# Mutating a minibinder against a Bacillales group-specific protein

The target is a group-specific protein from Bacillales, possibly a single domain of it.

Target sequence: MFDPTIFENLKVGFENYVYDLDNLSKEVEVVDRQDILDMAVMERKFSITFHLSLLEAVKAEIVLKSSVKDLAAEILESPDGKPGCSLFIYFYKQVHQVEEECKTIQALVEKIWDQEKKPIQTLSFVHDQKPVVFENRIEVSFNRQINEEQMGDIPELIDYVLHTLEQLHKV

The binder is a 76-residue minibinder with three helices.

Starting sequence: HRRRLSPETRRTVERIADAYADFLERRYGYSPGERDRLKAGLRRTFESLLEELSPEDAALILRFFARRAEKLEAAR

Computed backbone of the complex, before any changes:
């Protein structure tokens, strides 16, 4: 009904590769998976969250989104409006010395990913929790959508994610 | 650039939103209030999308979903 083909194929590609790292090579542990359809706005979201084996302090989340505009572009098959999906990469790390650590994280993530869009760090905490613990959500996003032409790039993308997890652990 | 939708197009969007909302209500057991909110959301989503498209592209999108709406109505 609202199931764009490009989204489904990319979802399977990401999911299979990450689960192979979990099940076969034991390089990561998957801790969450979502596959959501917002029926009123006709939007799809897939996410998979994992950490390096034995290093659970920092998590990565790969998010794939397809909007109603993305579905329309796929239906229209327009040469100028090449259909695709939006890709987001999130990292989750607790921070204690907020100013120092966030500055270090920003420089680190900017260097690894070298994207036109700068990473965005969003800090949150549970009210009245003692001691206060800040959760940092680090967003890496891309200025271009992806499609099935990037299926072969998934392994390299995941290598960047694994490298980022390793580096964030050292902070 | 937003294109004004004709009355005929708005009626077709209404039919599409009705067909989808009715199908989802039957399939998943939404309350009448939930069904009405779902229909309103679908209508706004389709209208916003069509307003951003060329008349030719809008007609193709509208035809595509009108055919699917007919199938949903027939599957009652």

The target's site is largely nonpolar. It comprises Met1, Phe2 and Asp3 at the N-terminus, a loop carrying Met39, Ala40 and Val41, the strand residue Met42, and a helical surface of Val68, Lys69, Leu71, Ala72, Ile75 and Leu76.

All structures and outcomes here are computed, and none is measured in a laboratory. Each candidate is made from the incumbent, the best design so far, and compared with it. Below, residues belong to the binder unless assigned to the target.

## E52Q+I61V+F64T

Problem: How does the starting design respond to E52Q+I61V+F64T?

Solution: The candidate underperforms in silico and has no reliable binding pose, so the starting design stays. Gln52 lacks the charge for Glu52's salt bridge with target Lys69. On helix 3, Ile61 meets target Ala72, Ile75 and Leu76, and Phe64 covers target Ile75. Smaller replacements may leave that nonpolar patch poorly filled.

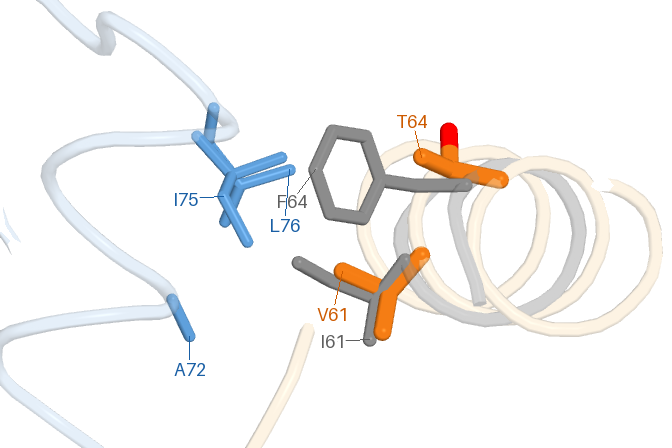
I61V+F64T is overlaid on the earlier pose near target Ala72, Ile75 and Leu76, with old side chains gray, new ones orange and target residues blue. Throughout, dashed lines are the polar contacts of just the one model drawn; the text follows the consensus of the predictions, so the two can differ.

## L60Q+F64Y

Problem: What follows from L60Q+F64Y, which adds polar groups to helix 3?

Solution: Predicted affinity rises, and both mutations enter the incumbent. Gln60 still lies against target Leu76 and Tyr64 against target Ile75, while the loop residue Tyr30 gains contact with target Met39. An amide and a hydroxyl may suit the rim of a nonpolar patch, though their separate contributions are unknown.

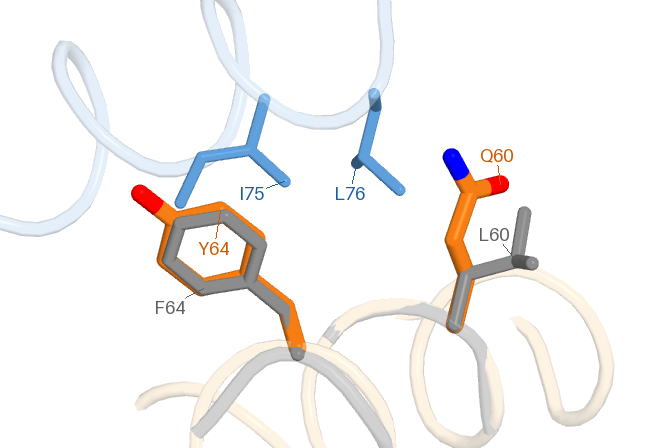
L60Q+F64Y is shown beside target Ile75 and Leu76.

## Y20L+L49M+R68Q

Problem: How does Y20L+L49M+R68Q, with one mutation in each helix, fare?

Solution: This candidate is expected to be a much weaker binder and is set aside. Its placement is uncertain, so only the old contacts offer clues. Tyr20 rests against target Met1 and Phe2, Leu49 against target Lys69 and Ala72, and Arg68 hydrogen-bonds to the backbone of target Met1. Losing the ring at 20 or introducing a flexible methionine at 49 could loosen the fit.

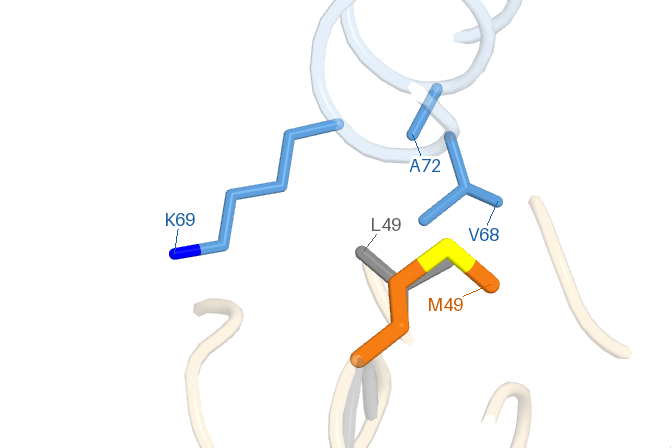
L49M is overlaid on the earlier pose near target Val68, Lys69 and Ala72.

## D57S+I61V

Problem: What happens when D57S+I61V shortens two side chains on helix 3?

Solution: Predicted affinity falls sharply, no dependable pose emerges, and the incumbent stands. Asp57 and Ile61 both touch target Leu76, and Ile61 also reaches target Ala72 and Ile75. Trimming both plausibly weakens the hold on this end of the target helix.

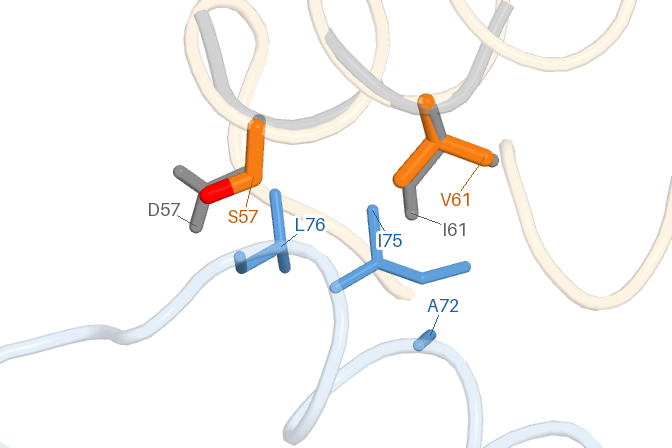
D57S+I61V is superimposed on the earlier pose beside target Ala72, Ile75 and Leu76.

## Y30F+L38V+D57N+Y64F

Problem: Each mutation in Y30F+L38V+D57N+Y64F is conservative, but what is their combined effect?

Solution: They are predicted to destabilize the complex greatly, and none is kept. In the incumbent, Tyr30 meets target Met39, Leu38 meets target Met39 and Ala40, Asp57 target Leu76, and Tyr64 target Ile75. Two hydroxyls, a charge and some reach toward the target loop disappear together. Without a trustworthy pose, the cause stays open.

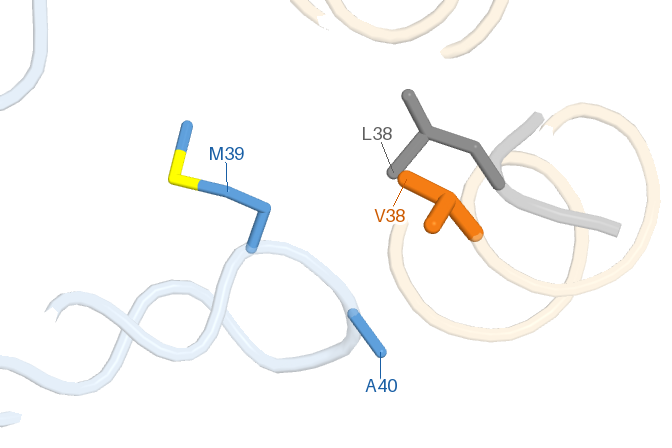
L38V appears next to target Met39 and Ala40.

## L24A+S31T+R68D

Problem: How does L24A+S31T+R68D compare with the incumbent?

Solution: It outperforms the incumbent in silico and replaces it. On helix 1, Ala24 keeps Leu24's contact with target Met39 but gives up target Met1. Asp68 only grazes target Met1 and Phe2, losing arginine's hydrogen bond, and loop position 31 has no lasting target contact either way.

Elsewhere, Gln60 gains a hydrogen bond to the backbone of target Ile75, and Phe65 reaches target Phe2 and Leu71, while Leu49 loses target Lys69. Less bulk near the target's N-terminus may let helix 3 settle differently.

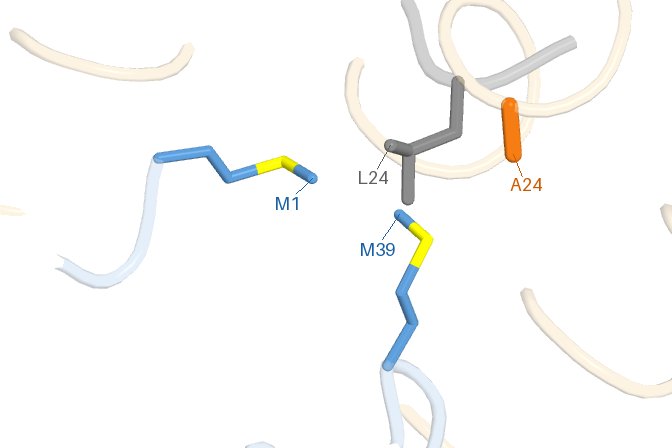
L24A is drawn with target Met1 and Met39.

## F23H+L49I+D57S+Y64Q

Problem: What does F23H+L49I+D57S+Y64Q do to the predicted complex?

Solution: The candidate underperforms badly in silico, cannot be placed with confidence, and is dropped. Phe23 on target Met1 and Tyr64 on target Ile75 give way to more polar residues, which probably cover those side chains less well. Leu49, over target Ala72, changes its branching, and Asp57, beside target Leu76, shrinks.

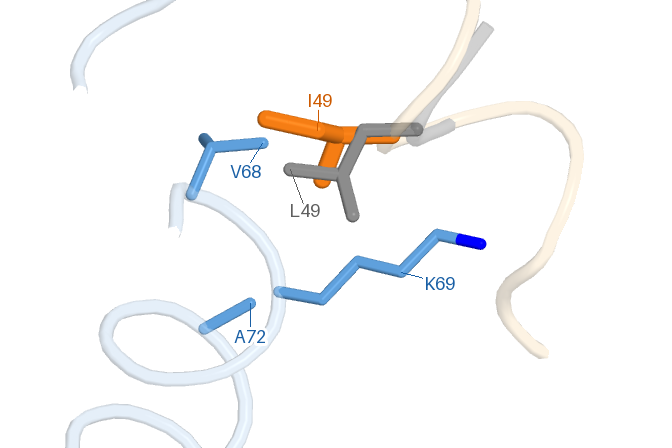
L49I is overlaid on the earlier pose near target Val68, Lys69 and Ala72.

## Y28L+G41H+L49F

Problem: Where does Y28L+G41H+L49F leave predicted affinity?

Solution: It falls steeply, leaving the pose uncertain and the incumbent unchanged. On helix 2, Gly41 just brushes target Ala40 and Leu49 sits over target Ala72, so rings at these positions might crowd the interface. Leu28 also removes a helix 1 ring that touches target Met39.

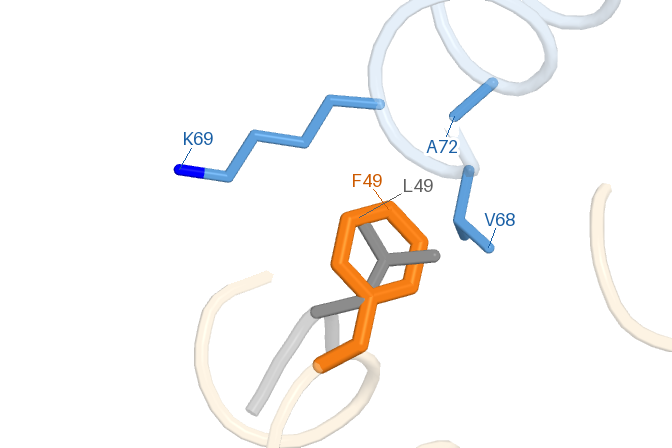
L49F is shown with target Val68, Lys69 and Ala72.

## L49V+L53I+D68E

Problem: L49V+L53I+D68E keeps each residue's chemical class, so how does it fare?

Solution: A much weaker binder is expected, with no credible pose, and the mutations are discarded. Loop residue Leu53 only skims target Leu76, as Asp68 does target Met1 and Phe2. Leu49 makes firmer contact, with target Ala72. Every replacement tried at 49 accompanies a large loss, suggesting that leucine's shape matters, although none is tested alone.

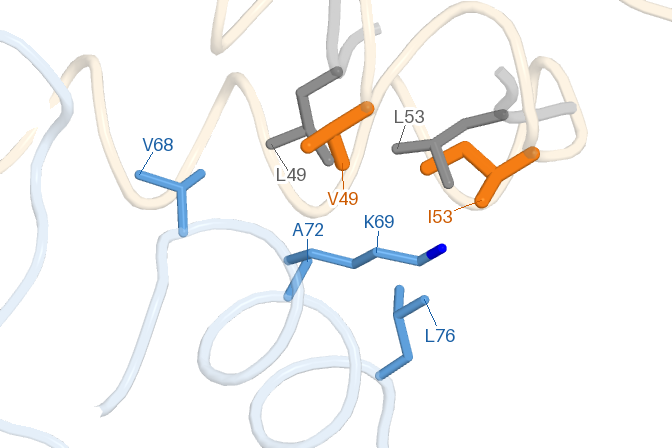
L49V+L53I is drawn near target Val68, Lys69, Ala72 and Leu76.

## F23W+L42I+F46L+A66G

Problem: What is the effect of F23W+L42I+F46L+A66G?

Solution: These mutations are predicted to stabilize the complex, and all are carried forward. Trp23 extends Phe23's contact with target Met1 to target Met39, so its broader ring may usefully span both methionines. On helix 2, Leu46 retains contact with target Met42, while Ile42 trades Leu42's packing against target Ala40 and Met42 for glancing contacts with these and target Met39. Position 66 makes no steady target contact before or after.

Leu49 regains target Lys69, but Tyr28 loses target Met39 and Phe65 loses target Ile75. This mixed exchange credits no single mutation.

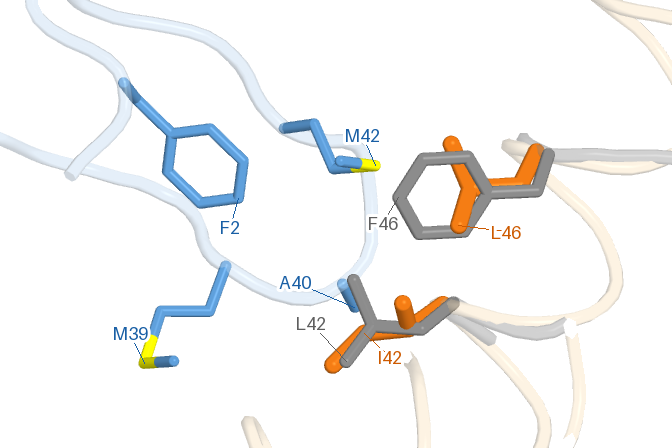
L42I+F46L is shown among target Phe2, Met39, Ala40 and Met42.

## E52F+Q60M

Problem: What happens when E52F+Q60M makes two polar positions nonpolar?

Solution: Predicted affinity drops a long way, and the incumbent remains. Phe52 loses Glu52's salt bridge with target Lys69 and finds no steady partner. Met60 still touches target Leu76 but lacks Gln60's hydrogen bond to the backbone of target Ile75. Tyr64 gains target Leu71, which apparently cannot offset those polar losses.

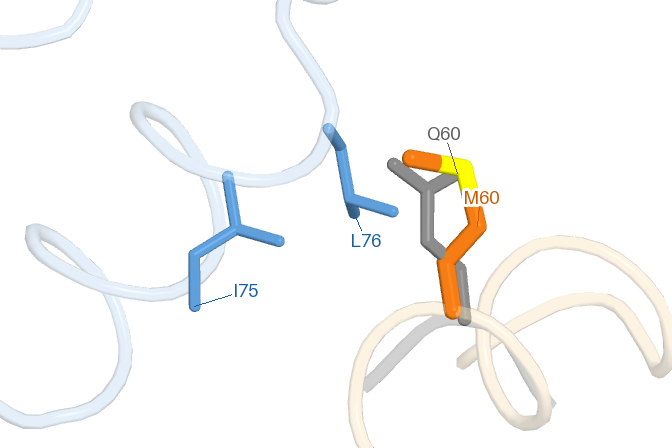
Q60M appears beside target Ile75 and Leu76.

## A24I+E52Y+I61M

Problem: How does the design respond to A24I+E52Y+I61M?

Solution: It underperforms heavily in silico and is not adopted. Ile24 keeps target Met39, and Met61 keeps target Ala72, Ile75 and Leu76. Tyr20 and Ile42 now press on target Met39 as Trp23 leaves it, and Tyr64 gains target Leu71. Tyr52, however, has no stable target contact. The missing salt bridge with target Lys69 is a likely cost, consistent with the glutamine and phenylalanine variants.

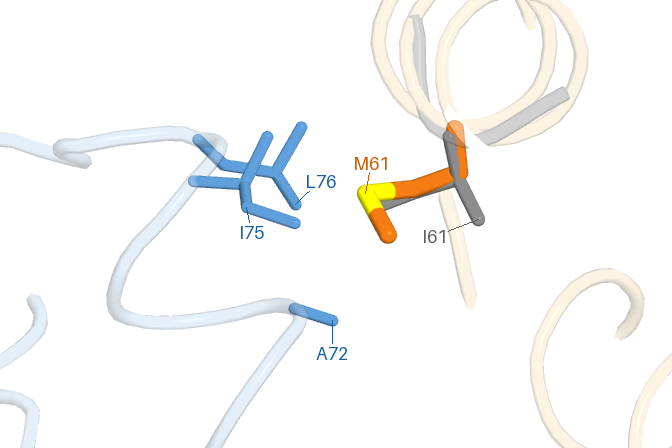
I61M is drawn against target Ala72, Ile75 and Leu76.

## T45V+Q60L+Y64H

Problem: What comes of T45V+Q60L+Y64H?

Solution: The complex is predicted to be much less stable, so the incumbent holds. Val45 on helix 2 still meets target Val41, Met42 and Val68, Leu60 meets target Leu76, and His64 meets target Ile75. Tyr20 even adds target Met39, and Phe65 target Val68. Yet the hydrogen bonds from Thr45 and Gln60 to the backbones of target Ala40 and Ile75 are gone. Nonpolar side chains cannot satisfy those backbone groups, which may explain the loss.

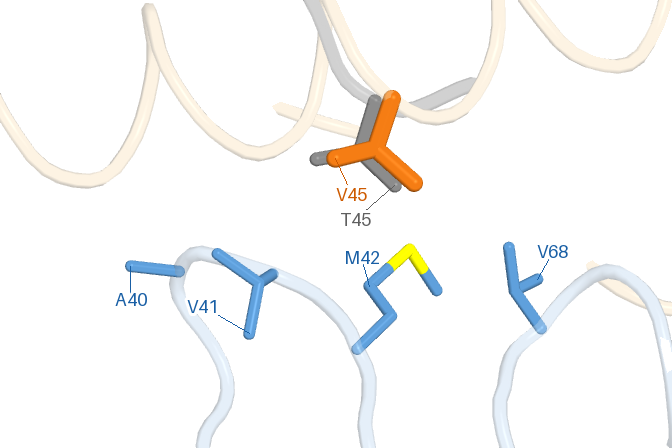
T45V is shown with target Ala40, Val41, Met42 and Val68.

## W23Y+D57N+Y64N+D68F

Problem: How does W23Y+D57N+Y64N+D68F measure up?

Solution: The candidate is expected to bind far more weakly, lacks a convincing pose, and is left behind. Tyr23 may not span target Met1 and Met39 as Trp23 does, and Asn64 offers target Ile75 no ring. Asp57 beside target Leu76 and Asp68 beside target Met1 both lose their charge, further obscuring the cause.

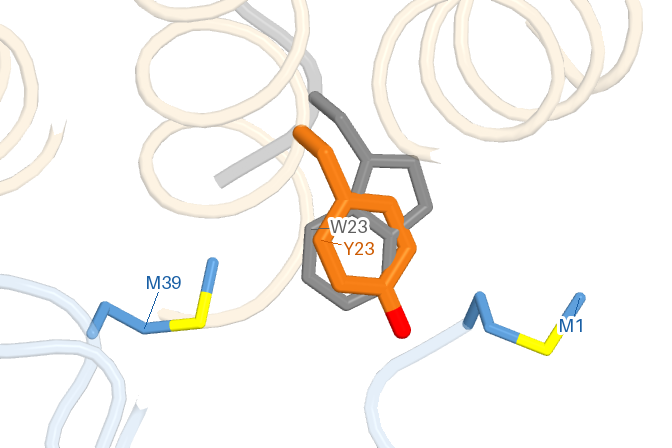
W23Y appears near target Met1 and Met39.

## Y20W+I61F+Y64F

Problem: What does the set of aromatic mutations Y20W+I61F+Y64F produce?

Solution: Predicted affinity falls markedly, and the incumbent is retained. Trp20 keeps target Met1 and Phe2, and Phe64 keeps target Ile75. Phe61 holds target Ala72 and Ile75 but loses target Leu76, which Leu53 now contacts. Gln60's hydrogen bond to target Ile75 also disappears, although Gln60 is not mutated. The bulkier rings may nudge helix 3 out of position.

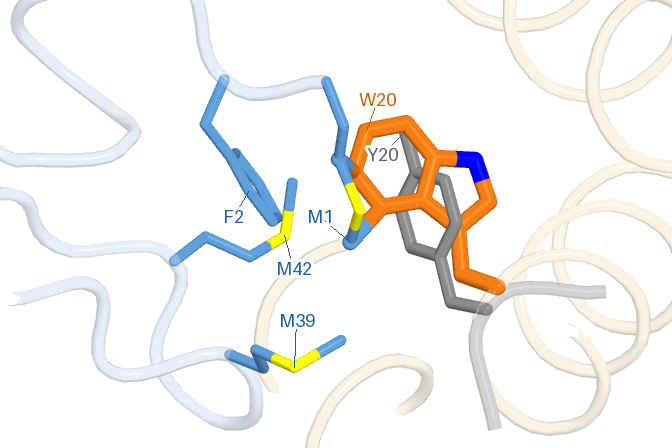
Y20W is drawn among target Met1, Phe2, Met39 and Met42.

## Y20K+G41A+L46P+L53V

Problem: What results from Y20K+G41A+L46P+L53V?

Solution: The mutations are predicted to destabilize the complex severely, no reliable pose is found, and none is kept. Lys20 puts a charge where tyrosine meets nonpolar target Met1 and Phe2. Proline may distort helix 2 where Leu46 touches target Met42. Gly41 and Leu53 have only marginal contacts, with target Ala40 and Leu76 respectively.

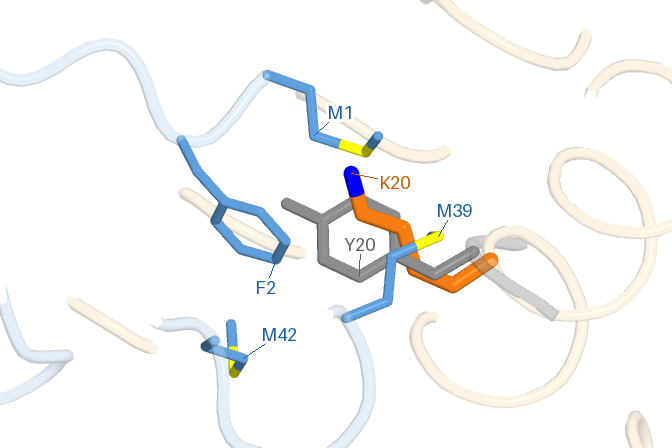
Y20K is overlaid on the earlier pose near target Met1, Phe2, Met39 and Met42.

## I42M+Q60N+F65N

Problem: How does I42M+Q60N+F65N perform?

Solution: It underperforms by a wide margin in silico, its placement is unresolved, and the incumbent stays. Phe65 links target Phe2, Met42 and Leu71, a nonpolar cluster that asparagine probably cannot fill. Asn60 may be too short for Gln60's hydrogen bond to target Ile75. Ile42 touches target Met39, Ala40 and Met42 only lightly, so its part is unclear.

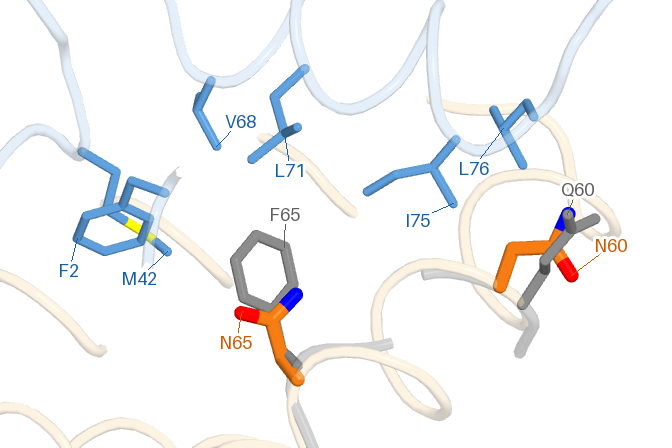
Q60N+F65N is superimposed on the earlier pose near target Phe2, Met42, Val68, Leu71, Ile75 and Leu76.

## The resulting design

The best design combines L60Q+F64Y, L24A+S31T+R68D and F23W+L42I+F46L+A66G. Its interface is confidently modelled, and it is expected to be a much stronger binder than the starting design.

Final sequence: HRRRLSPETRRTVERIADAYADWAERRYGYTPGERDRLKAGIRRTLESLLEELSPEDAAQILRYFGRDAEKLEAAR

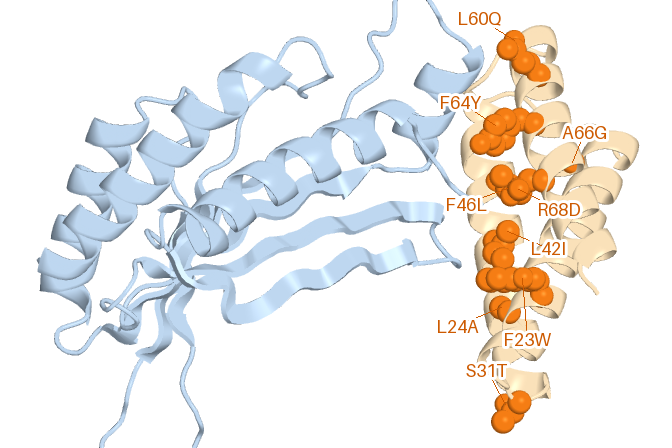
The final complex shows the target in pale blue and the binder in pale orange, with side chains that differ from the start as orange spheres.

## What this target wants from a binder

Because the mutations come in groups, preferences at single positions are inferences.

Around target Met1, Phe2 and Met39, the predictions favor aromatic Tyr20 and Trp23 beside a small Ala24, with a short Asp68 nearby. Along the target's loop and strand, they favor nonpolar Leu38 and Leu46, with Phe65 joining target Met42 to target Phe2 and Leu71. The target helix appears to suit aliphatic Leu49 and Ile61, with Tyr64 over target Ile75 and Asp57 beside target Leu76.

The predictions also favor polar anchors within this nonpolar surface: Thr45 hydrogen-bonded to the backbone of target Ala40, Gln60 to the backbone of target Ile75, and negatively charged Glu52 paired with target Lys69.

They argue against making those anchors nonpolar, changing the size or branching at 49 and 61, putting small polar residues at 64 or 65, and placing proline within helix 2. Additional packing elsewhere does not rescue the candidates that give up a polar anchor.